# Side-chain swaps in a nanobody against a fungal cupredoxin

A site made of β-strands and flanking loops poses a mixed chemical problem: a binder must cover nonpolar side chains while giving partners to the polar groups it shields from water. Here the site belongs to the probable GPI-anchored cupredoxin ARB_05732-1 from Arthrodermataceae. However plausible they look, the structures and binding effects below are computed, not measured.

Target sequence: MVNMNILTTVALAGLAAAKTVEVVVAENGGLTFTPNQIKADVNDIVHFKLAKSGHDISSGPFDMPCKPSDNSLYSGKLNEGDEFSVNITNTDPIWLYCSVSKHCSKGMVAVINPPSSGNTIEAYKQAAAGAGNGQAPSRVNNGSSGSGTPTSGGAPAATSPNAASSLTFSGAAALVAMGGAWIGLL

Starting nanobody: QVQLQESGGGLVQAGESLRLSCAASGGTFSTYFMGWFRQAPGKEREFVASIEPDGSKTYAMDFVKGRFTISRDNSKNTLYLQMNSLKPEDTAVYYCAAAGGFVVVRREEFYDYWGQGTQVTVSS

The predicted pose of the binder on its target:
Amino acid sequence: MVNMNILTTVALAGLAAAKTVEVVVAENGGLTFTPNQIKADVNDIVHFKLAKSGHDISSGPFDMPCKPSDNSLYSGKLNEGDEFSVNITNTDPIWLYCSVSKHCSKGMVAVINPPSSGNTIEAYKQAAAGAGNGQAPSRVNNGSSGSGTPTSGGAPAATSPNAASSLTFSGAAALVAMGGAWIGLL
Amino acid sequence: QVQLQESGGGLVQAGESLRLSCAASGGTFSTYFMGWFRQAPGKEREFVASIEPDGSKTYAMDFVKGRFTISRDNSKNTLYLQMNSLKPEDTAVYYCAAAGGFVVVRREEFYDYWGQGTQVTVSS
């Protein structure tokens, strides 16, 4: 048989439709992600729906539970019924926690694409137990800080090199230096 | 990274239709959550509708359901808003917006890239 059949099989795998994977946050008012181990392929959407207010979805390093990294995924504070969607661009593990109060240390954690060995959700949860209060990421992950301003009237900060559109200043102090008070424009 | 340009706005009478387009350049359009926001004079900018990267799921505010339809054509890097049965209260500047990675769909702070806006004016 010629090698062409192998290439055809690979091409057919690329035609699989993207899926939405549903995760319930605070199901029945619990400090939980349900499920707390989520498998998602590239181009899948992981879709989080809050069953009860008073939670967030934050990501952080496995070895520093309940704390964010510089590039953390962060939903911000959510209300009941809010929906948070994540587009999966690679299958590296994403370690999740709720940053509110002691929720993370009480076991409110999850993982997208757990590794087959080594770092486990059980180990993450156990390490989180000693962490005390969770720490929220400093801002939502909005891409380049130099792009547009998300605020009133769509007007960018005056004379900014990146001021072609309204946005990019967020709550982070570092962004203020380039275009003034973008955060305050709302 | 991605640049957005709206078109298709204008002056119409109540009950008429318009179709807004948003052309994207730079970046990889098919990976972005896309949305439409609007700002009426003297009001805060508000969410209208959004669509997931592959077009499989859409969101819209109740005040436009049944009248406005969001769609995308990833082969043309273009987002659309079909606006039917327009009312004077739909008068606003309409903005196209893009979010990478993740989004709370109704919250503008998740959208990193914005167009300049296009004016829609609906006369009574």

Numbering runs sequentially along each chain and follows no antibody scheme. Each variant is built from and compared with the incumbent, the best design so far.

## 1. Y to F at position 59

Y59, in the binder's CDR2, only grazes target H47, E83 and S85. With F there, predicted affinity is essentially unchanged, and the starting design remains the incumbent. The pose shifts and F59 rests against target H47 and E83, suggesting that the hydroxyl matters little at this stage.

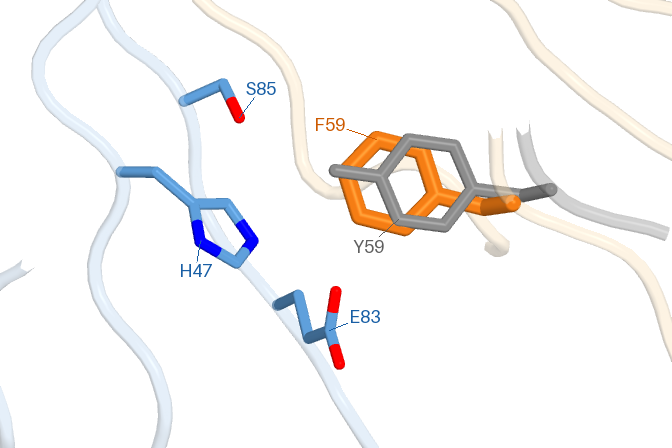
Y to F at position 59 near target H47, E83 and S85, with the old side chain gray, the new one orange and target residues blue. These views use one predicted model apiece and draw its polar contacts as dashes; the text counts only contacts that most of the models share.

## 2. F to N at position 33, D to F at position 112

In CDR1, F33 covers target I45, S85, V86 and N87, while D112 in CDR3 hydrogen-bonds to the backbone of target G143. The variant is predicted to bind far worse and is dropped. No reliable pose emerges. Losing the broad ring at 33 is a plausible cause, but the swaps cannot be separated.

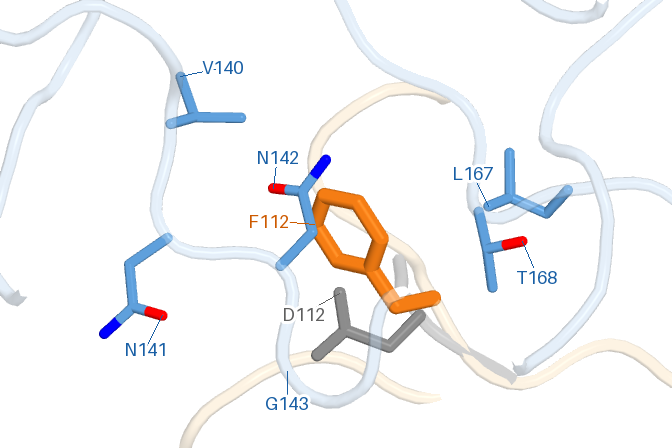
D to F at position 112, laid onto the earlier pose, near target V140 through G143.

## 3. P to A at position 53, D to K at position 112

P53 in CDR2 touches target I45, and binder D112 bonds to the backbone of target G143. Predicted affinity rises, making this variant the incumbent.

K112 keeps the bond and also lies along target G143 and S144, whereas A53 has no stable contact. In the shifted pose, binder E52 gains a hydrogen bond to target S85, although CDR1 loses contacts with target I45 and N87. Lysine's longer reach may help, but neither swap is tested alone.

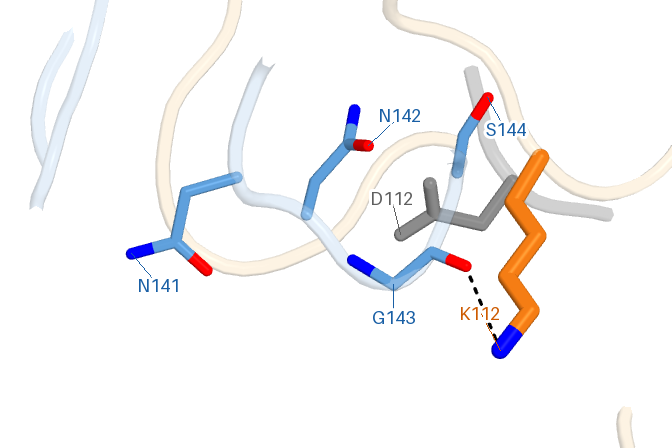
D to K at position 112 beside target N141 through S144.

## 4. E to L at position 52, F to V at position 102

E52 in CDR2 touches target I45 and hydrogen-bonds to S85. F102 in CDR3 sits among target L73, F84, V86 and V140 through N142. The predicted effect is strongly negative, so the incumbent stays.

L52 retains only target I45, while V102 reaches just F84, V86 and N141. A lost hydrogen bond and a poorly filled hydrophobic patch could both contribute.

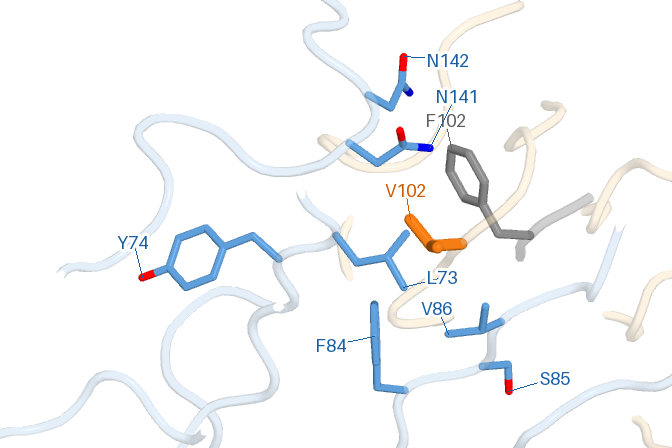
F to V at position 102 among target L73, F84, V86 and N141.

## 5. E to Y at position 52, A to P at position 53

Binder E52 contacts target I45 and S85, while A53 has no lasting partner. This pair is predicted to bind better and joins K112 in the incumbent.

Y52 lies against target I45 and S85 and preserves the hydrogen bond to S85. The restored P53 meets target I45 again, and CDR1 recovers its lost contacts. Tyrosine plausibly suits these neighbors by offering both a ring and a hydroxyl, though proline may share the credit.

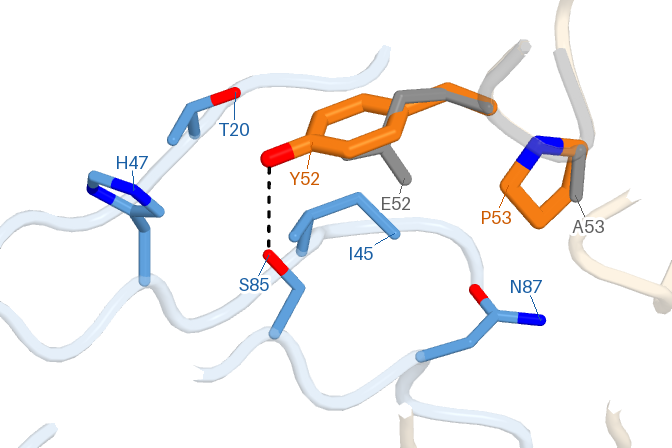
E to Y at position 52 and A to P at position 53 near target I45, S85 and N87, with the old binder laid onto the new pose.

## 6. R to N at position 107

R107 in CDR3 forms a salt bridge with target D82. The predicted effect is roughly neutral, and R107 is retained. N107 makes no persistent contact, so the bridge appears to add little, perhaps because pairing the charges barely repays their lost hydration.

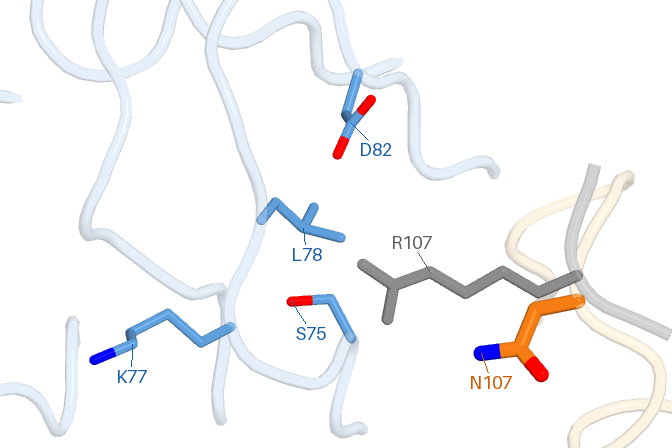
R to N at position 107 near target K77, L78 and D82.

## 7. F to Y at position 102

Binder F102 nestles against target L73, F84, V86 and V140. Predicted affinity holds about level, leaving the incumbent in place. Y102 keeps the first three partners, adds target Y74 and N141, and hydrogen-bonds to the N141 backbone. The shared aromatic ring seems to matter more than the extra bond.

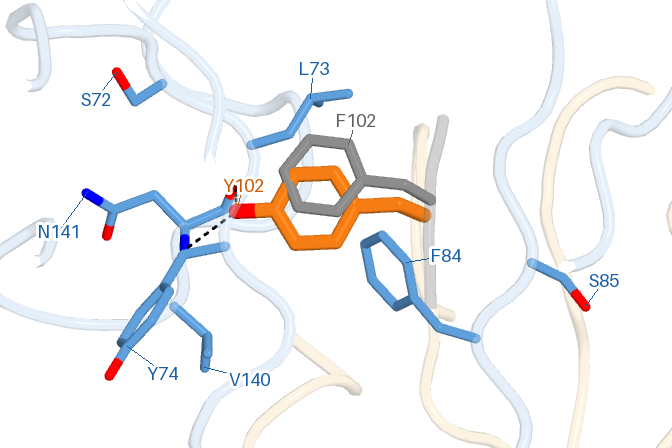
F to Y at position 102 among target L73, Y74, F84 and N141.

## 8. T to S at position 31, R to Y at position 107

T31 in CDR1 bonds through its backbone to target N87, and binder R107 pairs with target D82. Predicted affinity falls, and neither swap is kept.

S31 now scarcely reaches target N87. Y107 touches and hydrogen-bonds to target D82, while binder R106 takes over the salt bridge. Since variant 6 tolerates losing arginine, the weakened contact at 31 or the added ring at 107 is the likelier cause.

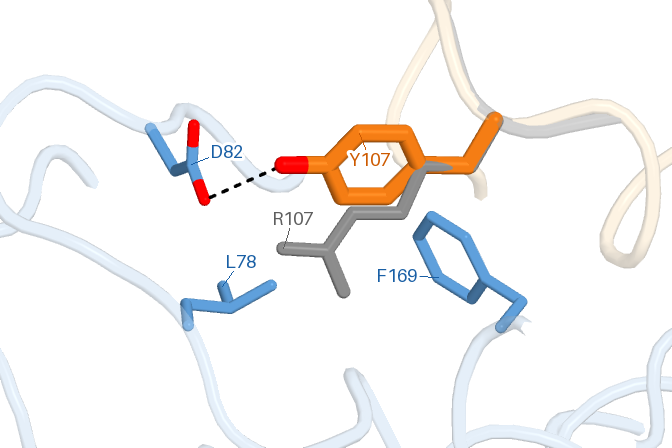
R to Y at position 107 near target L78 and D82, with the old binder laid onto the new pose.

## 9. Y to H at position 52, F to Y at position 110

Binder Y52 covers target I45 and S85, and F110 in CDR3 rests on target S75 and V140. Predicted affinity falls sharply, and the incumbent stands.

H52 still touches target I45 and bonds to S85 but no longer lies against that serine. Y110 gains a bond to the target S75 backbone and loses V140. Hydrogen bonds apparently fail to compensate for lost packing at one or both positions.

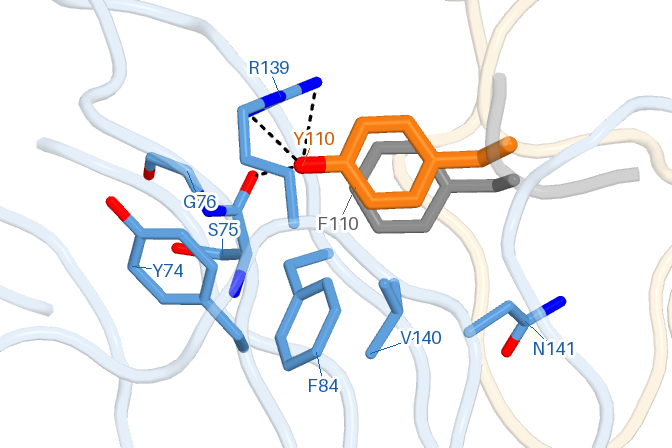
F to Y at position 110 near target S75 and V140.

## 10. P to F at position 53, V to T at position 104

Binder P53 touches target I45, and V104 in CDR3 touches target F84. The resulting design is predicted to bind much worse and is set aside.

F53 contacts target I45 and N87, but binder T31 loses its bond to N87 and binder F33 leaves I45. T104 trades target F84 for a hydrogen bond to the S75 backbone. Crowding of CDR1, or polarity beside a nonpolar patch, may be responsible.

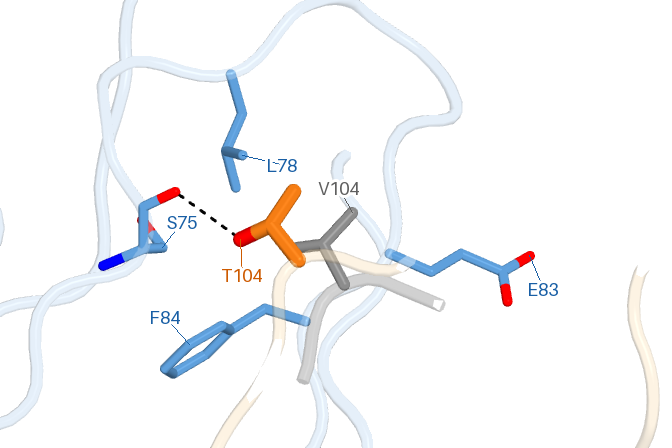
V to T at position 104 near target S75, L78 and F84.

## 11. V to Q at position 103, E to V at position 109

In CDR3, V103 pairs backbone to backbone with target S85, and E109 touches target V140 and P150. The predicted effect is negative, so both swaps are discarded. Q103 keeps the backbone bond and V109 keeps target V140; the contacts offer no clear explanation.

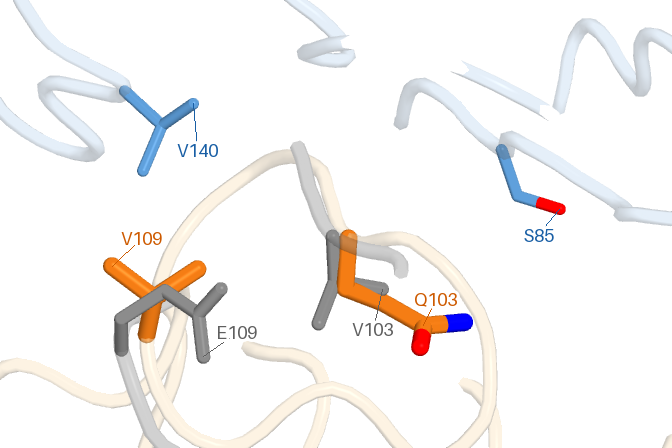
V to Q at position 103 and E to V at position 109 near target S85 and V140, with the old binder laid onto the new pose.

## 12. D to N at position 54

D54 in CDR2 makes only glancing contact with target A18. The predicted effect is positive, and N54 enters the incumbent alongside Y52 and K112.

N54 settles against target A18 and hydrogen-bonds to the backbone of target N43. This lone swap earns the credit. A neutral amide is cheaper to desolvate than a carboxylate and can donate a hydrogen bond, either of which may explain the gain.

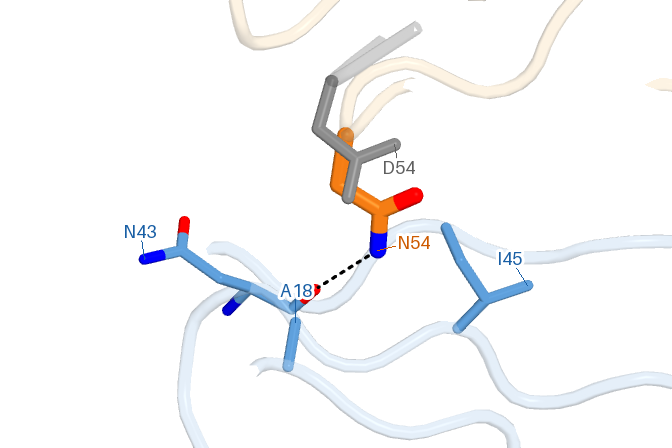
D to N at position 54 beside target A18, N43 and I45.

## 13. A to T at position 98, E to L at position 109

A98, at the base of CDR3, has no consistent target contact, while binder E109 touches target V140. This variant is predicted to bind worse and is not adopted. T98 likewise finds no partner, and L109 still meets target V140. The pose shifts, but the contacts leave the decline unexplained.

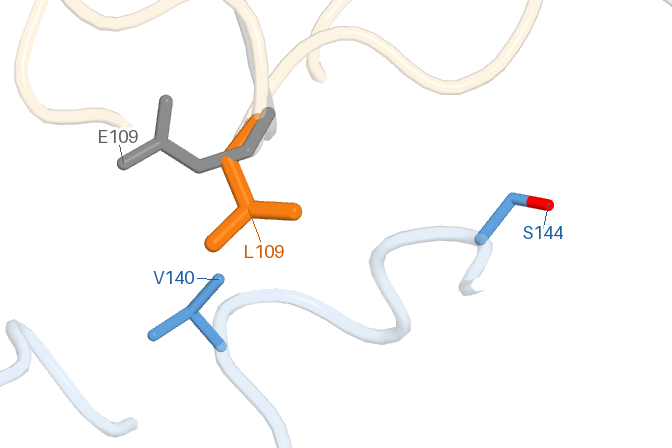
E to L at position 109 near target V140 and S144, with the old binder laid onto the new pose.

## 14. P to M at position 53, F to K at position 102

Binder P53 now touches target I45 and N87, and binder F102 contacts target L73, F84, V86 and V140. Predicted affinity falls steeply; the incumbent is unchanged.

M53 keeps both partners, yet CDR1 loses contacts with target I45, S85 and N87. K102 gives up target L73 and V140 and brings a charge near F84 and V86. That mismatch is probably costly, although the disturbed CDR1 may also count.

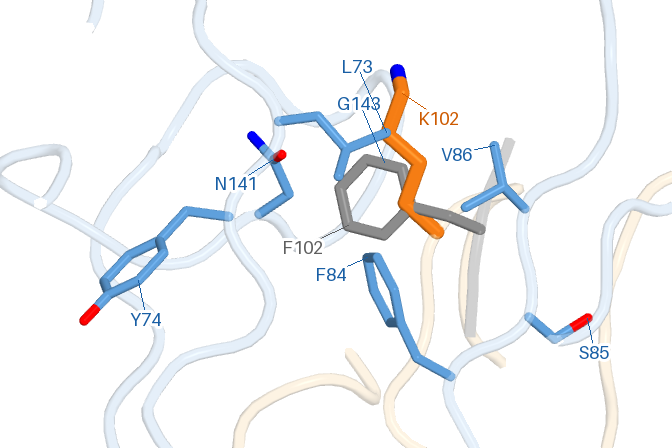
F to K at position 102 among target L73, F84, V86 and N141.

## 15. Y to V at position 52, F to V at position 110

Binder Y52 engages target I45 and S85, while binder F110 spans target S75 and V140. With both rings replaced, the design is predicted to bind worse and is rejected. V52 retains only target I45, and V110 merely brushes target N142. Valine seems too short to bridge either pair.

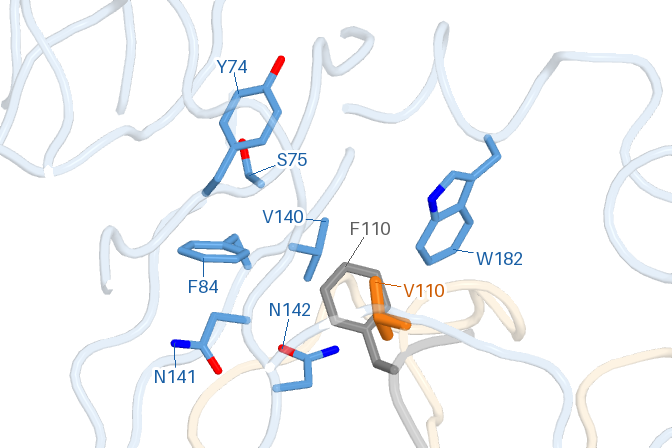
F to V at position 110 near target S75, V140 and N142.

## The resulting design and what the target favors

Variant 12 is the best overall, with a confidently modelled interface, and is predicted to bind far better than the start. It carries E to Y at position 52, D to N at position 54 and D to K at position 112.

Final sequence: QVQLQESGGGLVQAGESLRLSCAASGGTFSTYFMGWFRQAPGKEREFVASIYPNGSKTYAMDFVKGRFTISRDNSKNTLYLQMNSLKPEDTAVYYCAAAGGFVVVRREEFYKYWGQGTQVTVSS

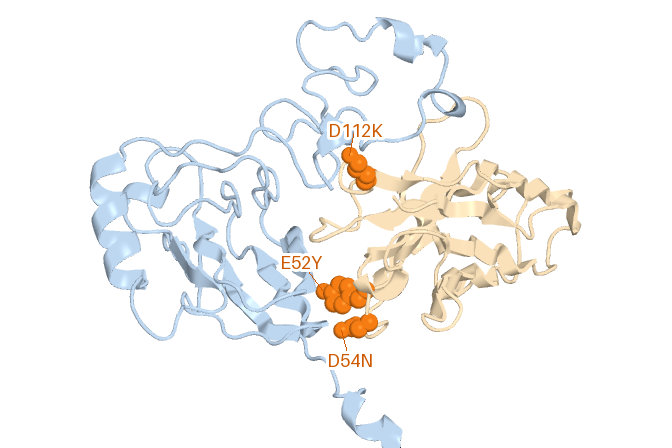
The final complex, with the target pale blue, the binder pale orange and side chains that differ from the start as orange spheres.

The predictions favor a binder whose backbone, at T31, G101 and V103, hydrogen-bonds to the target strand bearing S85 and N87, with aromatic side chains around it. These are F33 and Y52 over target I45 and S85, F or Y at 102 against target L73, F84 and V86, and F110 between target S75 and V140. A neutral amide at binder position 54 is the only gain shown in isolation. P53 and K112 are also favored, and every replacement of that proline coincides with lost CDR1 contacts. The binder's Y59 hydroxyl and R107 salt bridge appear dispensable.

The predictions disfavor shrinking the rings at 33, 52, 102 and 110, enlarging 53, placing charge at 102, adding polarity at 104 or 110, and making 109 nonpolar. All these cautions rest on paired swaps, so each remains an inference about the individual position.